Designing a minibinder against dihydrofolate reductase

The target is dihydrofolate reductase from candidate phyla bacteria.

Target sequence: MIAIIAAVAENGVIGSNNELPWGDMLNIPDDTKRFIELTKGNVVVMGRKTYESIRKLGRRLPNRTRVVITRQTDYETIPDFETSNSLEKTIEKYKDRDIFVIGGTEIFKQAIPLADTMYITHIHKEFEGDALFPKVDMKVWKQTEEDAREGFSFAVYKRK

Starting binder: SEMKRVLAEYINDDELIERAAKFFSSRPKLKAKFDKAAKNGDDFELELLVATHAKGIQEVLEAQ

A model of the two together, with the target as the first chain:
């Protein structure tokens, strides 16, 4: 399975200054719990800016295979993370595993044509930010599950 | 400390491990949740505690 997992504000924002735009103002423990439940034991794939945000918060994301997509040949990560210059090469390397693309915008753009599932947390509030979730063709994708909560909802999207 | 040794499984920075230990130790309810999860080997709860409080951990003042 190739999946996208993201938390997306009402106005499409997914990040600001390499940080989650709601991290200071809105803590959603249930979203953090869902992220851990879905990704633990699996492959997580991220762009350089998303990796740097995780590093800034000090998070290890233990018990996962952790891949940073970057074209910088001399980019160094901590020992727990591996690097790759291609999302497609990473998908082929781990084709027998469940793969979760966790951001950011550029990696999501590359992943949407390749993914079979999207796990989206819809935040029912607008936030300012410089990173947006890519536009999705709803002729190709349909919502198959929704779990409405106060101020947010969990949604699952699959290809029609 | 035992708390710091446990925290190292979830935090990849020695300075942030120190801050996290101060953060949880100074908050009796959170310390109790942490200690219970550590005693039970509850890896999921430990990761959740660290992740949920990541910003607060970063904001602990450097007194040392």
């Amino acid at each position: 399975m190739i999946a996208i997992i993201a938390a997306v504000a009402e106005n499409g924002v997914i990040g600001s200054n390499n940080e989650l735009p709601w991290g200071d103002m809105l803590n959603i423990p249930d979203d953090t719990k869902r992220f851990i439940e879905l990704t633990k034991g699996n492959v997580v794939v991220m762009g350089r800016k998303t990796y740097e945000s995780i590093r800034k918060l000090g998070r290890r994301l233990p018990n996962r295979t952790r891949v940073v997509i970057t074209r910088q040949t001399d980019y160094e990560t901590i020992p727990d993370f591996e690097t790759s210059n291609s999302l497609e090469k990473t998908i082929e390397k781990y084709k027998d595993r469940d793969i979760f693309v966790i951001g950011g915008t550029e990696i999501f753009k590359q992943a949407i044509p390749l993914a079979d599932t999207m796990y989206i947390t819809h935040i029912h509030k607008e936030f300012e930010g410089d990173a947006l979730f890519p536009k999705v063709d709803m002729k190709v994708w349909k919502q198959t599950e929704e779990d409405a909560r106060e101020g947010f909802s969990f949604a699952v999207y699959k290809r029609k | 400390s035992e708390m710091k040794r446990v925290l190292a499984e979830y935090i990849n920075d020695d300075e942030l491990i120190e801050r996290a230990a101060k953060f949880f130790s100074s908050r009796p309810k959170l310390k109790a949740k942490f200690d219970k999860a550590a005693k039970n080997g509850d890896d999921f709860e430990l990761e959740l505690l660290v992740a949920t409080h990541a910003k607060g951990i970063q904001e602990v003042l450097e007194a040392q």

All structures and binding outcomes described here are predicted by computer, and none has been measured in a laboratory.

1. What happens when the binder changes from N to W at position 12? This loop residue lies against target G58, R60 and I78 and hydrogen bonds to the backbones of G58 and R59. The design ranks better and becomes the baseline, on which further changes are made. W12 trades the R59 bond for one to the backbone of target R55, rests against that residue and keeps the other contacts. Its broad ring probably covers this surface more fully.

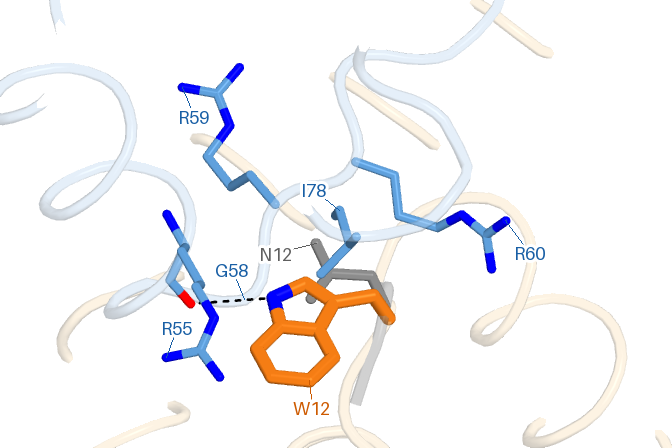
N to W at position 12, with the old side chain in gray, the new in orange, and target R55, G58, R59, R60 and I78 in blue. These views use one predicted model apiece and draw its polar contacts as dashes; only those that persist from model to model count as bonds in the text.

2. How does F to W at position 44 fare? In the binder's fourth helix, F44 meets K33, I36 and E37 on a target helix. The variant ranks worse, so F44 stays. W44 holds I36 and E37 but leaves K33, and its larger ring may fit awkwardly between the helices.

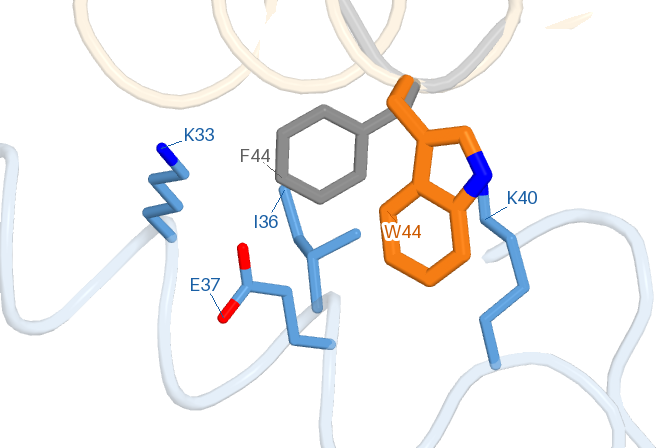
F to W at position 44, beside target K33, I36, E37 and K40.

3. What follows from combining W to D at position 12, A to Q at 51, T to A at 52 and Q to Y at 58? Binder W12 covers target R55, G58, R60 and I78, and binder A51 grazes target T32, I36 and R59. Binder T52 meets target P29, while binder Q58 contacts target K56 and L57. The combination ranks far worse and is dropped. D12 forms a salt bridge with R55 but covers less surface, A52 leaves P29, and Y58 loses the hydrogen bond to K56. Reduced packing is a plausible cause, though no single change can be blamed.

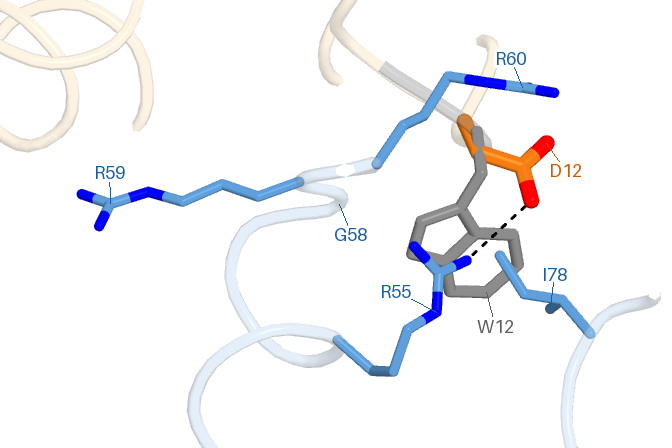
W to D at position 12, with target R55, G58, R60 and I78.

4. What comes of I to A at position 11 with K to H at 55? Binder I11 brushes target G58 and R60, and binder K55 makes a salt bridge with target E19. This pair ranks far worse, leaving the baseline in place. H55 lies against target G23, D24 and L57 instead. Binder Y10 and W12 lose their backbone bonds to target R60 and G58, and binder D43 loses its bridge to target K40, suggesting that the binder sits differently.

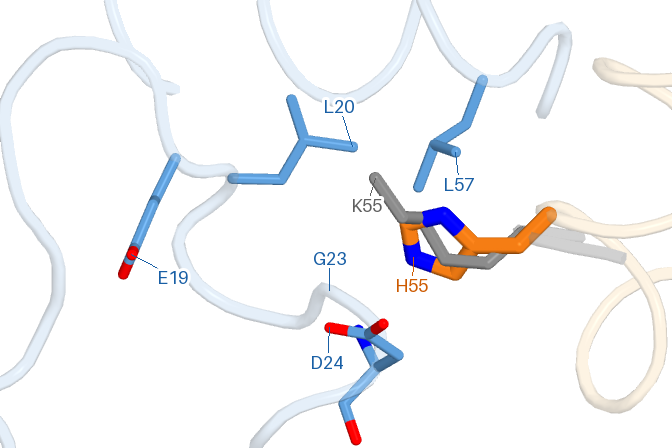
K to H at position 55, near target E19, G23, D24 and L57.

5. Where does A to N at position 51 rank? The binder's small helical A51 makes only light contact with target T32, I36 and R59. The change ranks worse and is set aside. N51 presses against R59, which loses its salt bridge with binder E47. A larger polar group may be hard to accommodate in this space.

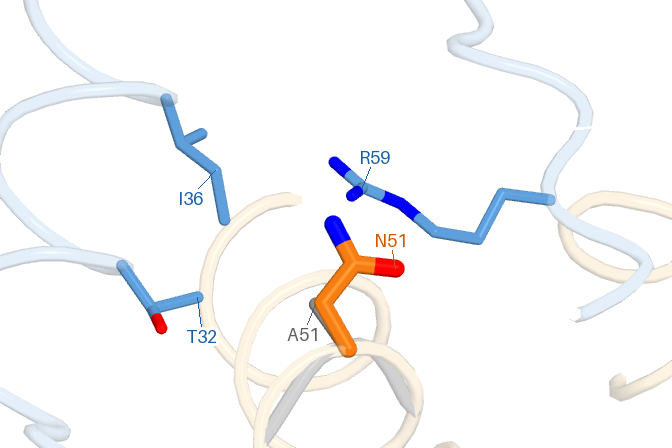
A to N at position 51, facing target T32, I36 and R59.

6. How does the binder respond to A to I at position 8, Y to W at 10, F to L at 44 and A to S at 51? Binder A8 and Y10 bond through their backbones to target R60, and Y10 also meets target P62. F44 rests on target K33, I36 and E37, with binder A51 near target R59. The result ranks worse, and none of the changes is kept. W10 and L44 retain their partners and S51 bonds to R59, but I8 lacks the R60 bond. Target K40 also loses its bridges to binder D43 and E47. These polar losses may outweigh the gain.

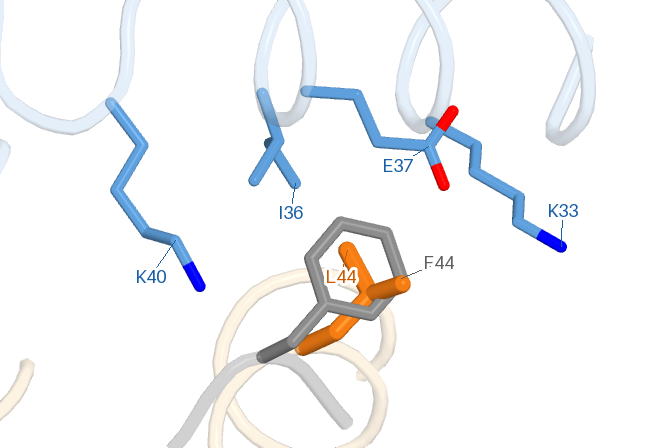
F to L at position 44, with target K33, I36, E37 and K40.

7. What does A to Y at position 54 do? Binder A54, in the fourth helix, sits against target L57. The design ranks about the same, and the baseline keeps A54. Y54 still meets only L57, so the ring appears to add little. The bridge from binder E47 to target R59 disappears here too, suggesting that its loss alone does not explain step 5.

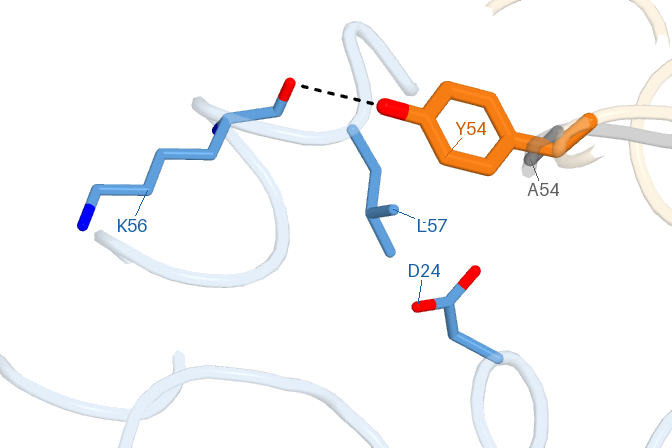
A to Y at position 54, near target D24, K56 and L57.

8. What is the effect of D to Q at position 43 with E to R at 47? Binder D43 bridges to target K40 and hydrogen bonds to N63. Binder E47 lies against target I36 and P62 while pairing with K40, R59 and R64. The variant ranks far worse and is discarded. It cannot be placed reliably on the target, so its contacts are unknown. Removing negative charges and pointing an arginine into a positive cluster probably turns attraction into repulsion.

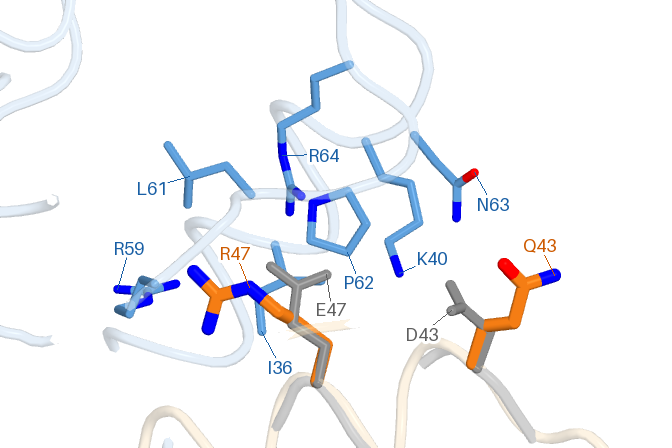
E to R at position 47 and D to Q at 43, overlaid on the baseline's pose beside target K40, R59, N63 and R64.

9. And what about L to F at position 16 with E to Q at 47? L16, in the binder's second helix, skims target K56, L57 and G58, while E47 pairs with the target's positive cluster. Ranking far worse, this design is also dropped. The prediction settles on no trustworthy bound arrangement. Glutamine has nearly the shape of glutamate without its charge, which suggests that the charge matters, although F16 could contribute.

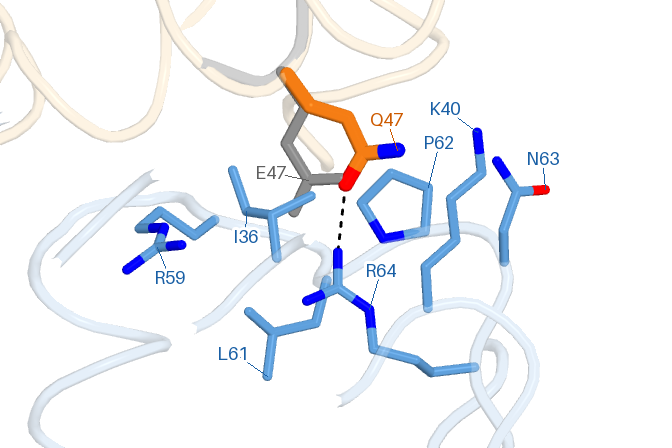
E to Q at position 47, among target I36, K40, R59, P62 and R64.

10. How do F to M at position 44 and G to N at 56 perform together? Binder F44 touches target K33, I36 and E37, whereas binder G56 has no lasting target contact. The pair ranks better, and both changes enter the baseline. M44 meets I36 and E37, N56 finds no steady partner, and binder D43 loses its bond to target N63. These contacts do not explain the gain. Flexible methionine might fit more easily, or replacing glycine might steady the helix.

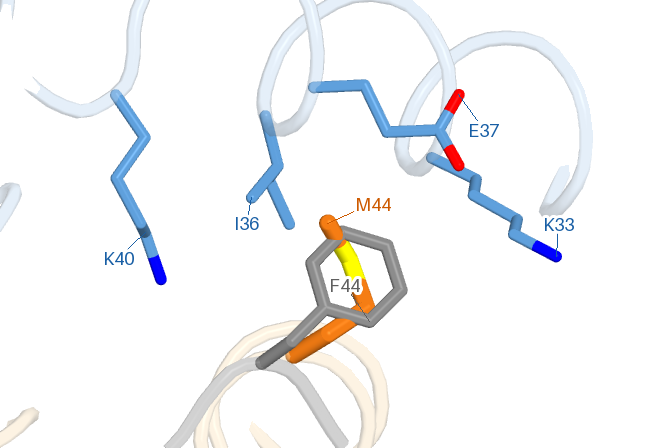
F to M at position 44, beside target K33, I36, E37 and K40.

11. What results from A to D at position 8 with E to M at 47? The backbone of binder A8 bonds to target R60, and binder E47 bridges to target K40, R59 and R64. The design ranks far worse, so the baseline stands. No dependable model of the complex emerges. Methionine cannot form those salt bridges, a likely cause, though D8 may share the responsibility.

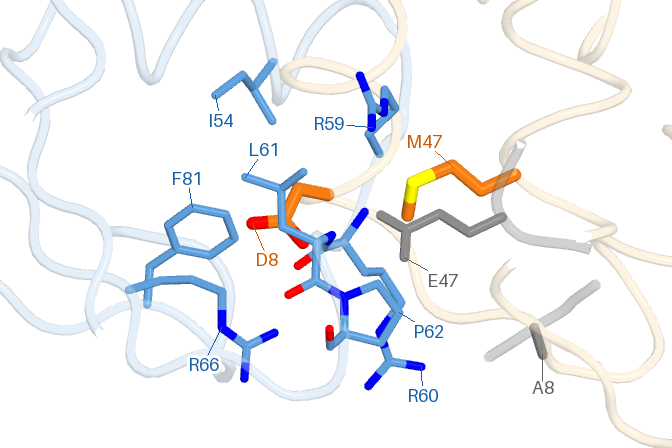
E to M at position 47 and A to D at 8, overlaid on the baseline's pose near target R59, R60, P62 and R66.

12. How does Q to I at position 58 compare? In the current baseline, binder Q58 hydrogen bonds to the backbone of target K56. The ranking is essentially unchanged, and Q58 remains. I58 lies against target L57, and binder A51 settles against target R59. Nonpolar contact seems roughly to repay the lost bond.

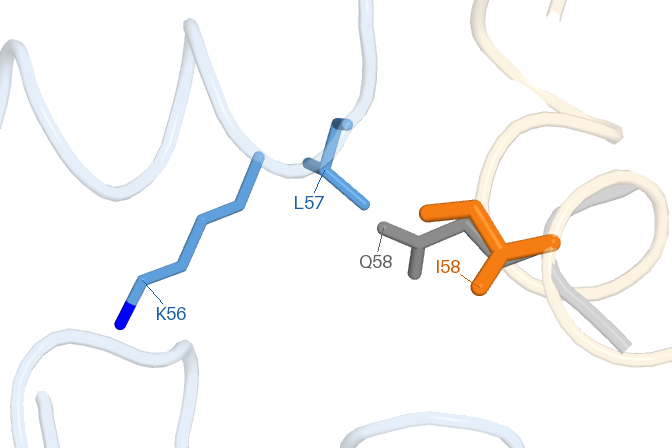
Q to I at position 58, next to target K56 and L57.

13. What happens with E to D at position 47 and A to Q at 54? Binder E47 reaches target K40, R59 and R64 while resting on I36 and P62, and binder A54 meets target L57. This version ranks far worse and is not adopted. D47 keeps every partner except K40, while Q54 adds a bond to the backbone of L57. The shorter acid may be unable to span the cluster, but a cost from Q54 cannot be excluded.

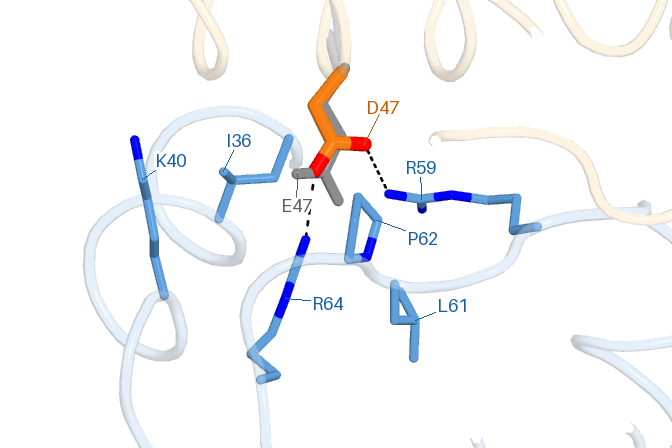
E to D at position 47, with target I36, K40, R59, P62 and R64.

14. What does Y to W at position 10 do by itself? Y10, in the binder's first helix, shares a backbone bond with target R60 and leans on P62. The change ranks worse, so Y10 is retained. W10 preserves both contacts, but binder D43 and E47 lose their bridges to target K40, and E47 leaves P62. The bigger ring may displace the acids, which could also account for part of step 6.

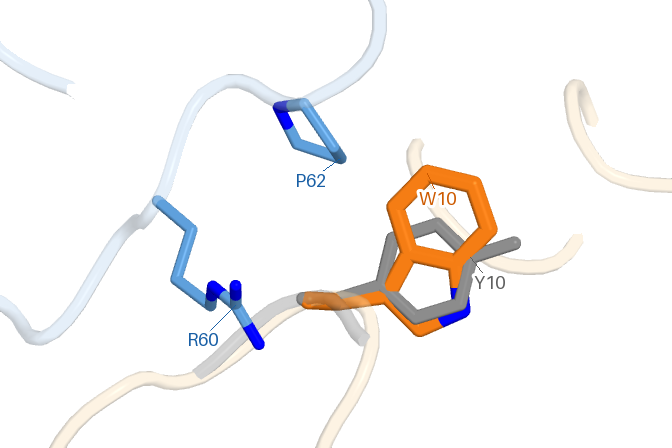
Y to W at position 10, against target R60 and P62.

15. Where do W to N at position 12 and L to Y at 48 leave the design? Binder W12 covers target R55, G58, R60 and I78, and binder L48 nestles against target T32, K33 and I36. Together they rank far worse, and neither is kept. N12 gives up R55, Y48 exchanges I36 for target P29, and binder T52 loses a backbone bond to target N27. Undoing step 1 probably explains some of the decline.

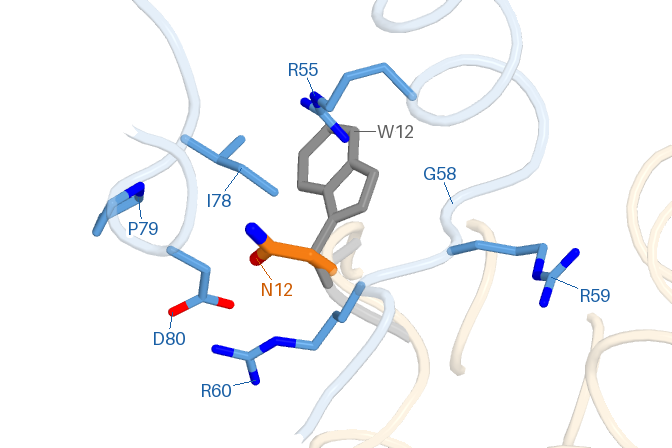
W to N at position 12, near target R55, G58, R60 and I78.

16. What is the combined effect of L to I at position 16, A to S at 54, Q to I at 58 and L to P at 61? Binder L16 skims target K56, L57 and G58, and binder A54 meets L57. Binder Q58 bonds to K56, while binder L61, in a loop, has no steady partner. The set ranks better and becomes the baseline. S54 and I58 both rest on L57, while I16 stays peripheral and P61 lacks lasting contact. Since I58 alone makes little difference in step 12, the gain probably involves the other changes, though the contacts do not show how.

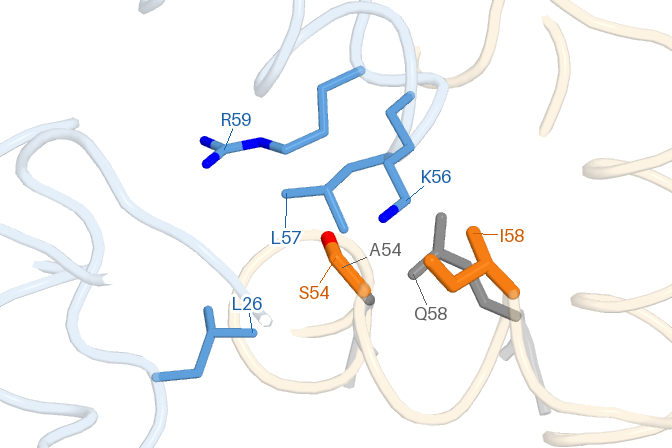
A to S at position 54 and Q to I at 58, with target L26, K56, L57 and R59.

17. How does W to Y at position 12 fare alongside L to W at 48? Binder W12 spans target R55, G58, R60 and I78, and binder L48 touches target T32, K33 and I36. The variant ranks about level with the baseline, which is kept. Y12 retains the G58 backbone bond, R60 and I78, leaving R55 but reaching target P79. W48 leaves I36, lies against target P29 and bonds to its backbone. Both changes may be tolerated, or their effects may cancel.

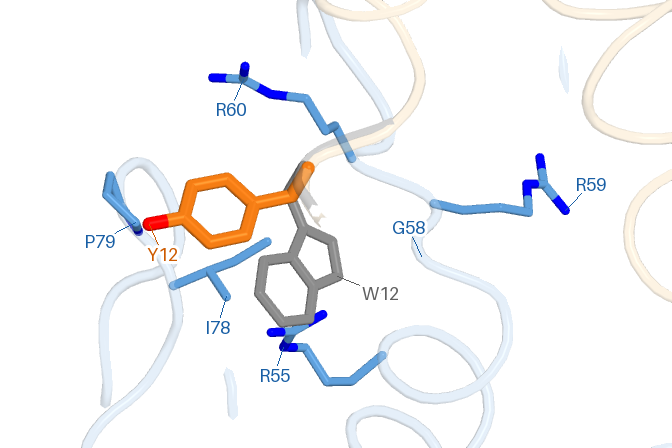
W to Y at position 12, with target R55, G58, R60, I78 and P79.

The best design overall comes from step 16 and ranks far better than the start, with a confidently predicted interface. It carries W12, I16, M44, S54, N56, I58 and P61.

Final binder: SEMKRVLAEYIWDDEIIERAAKFFSSRPKLKAKFDKAAKNGDDMELELLVATHSKNIIEVPEAQ

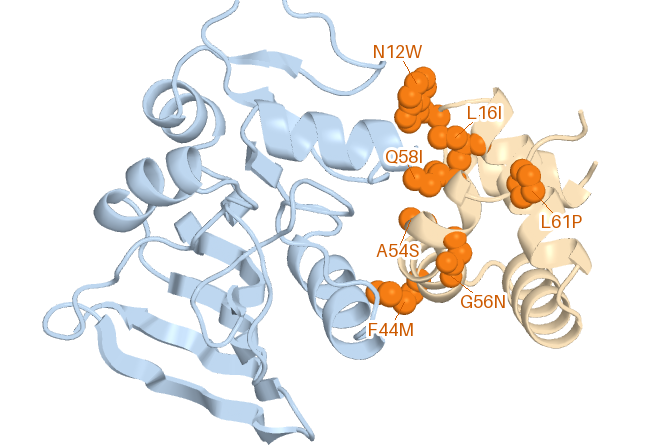
The whole final complex, with the target in pale blue, the binder in pale orange and side chains that differ from the start as orange spheres.

Above all, the predictions favor glutamate at binder position 47, facing the target's positive cluster. In the final design it pairs with target K40 and R64, supported by binder D43 on K40, while the bridge to target R59 appears dispensable. Every design replacing E47 ranks far worse, even with aspartate, although each carries a second change. Both charge and reach seem to matter.

They also favor a large aromatic residue at binder position 12, with tryptophan best supported, and preserved backbone bonds from binder positions 8, 10 and 12 to the target loop at G58 and R60. Along the fourth helix, moderately sized nonpolar residues such as binder M44 and L48 suit the surface around target I36. Binder T52 covers target P29 and T32, binder S54 and I58 meet target L57, and binder K55 supplies a positive partner for target E19.

The predictions argue against neutralizing, reversing or shortening the acid at binder position 47, placing tryptophan at 10 or 44, using a small polar residue at 12, or replacing the alanine at 51 with a larger polar side chain.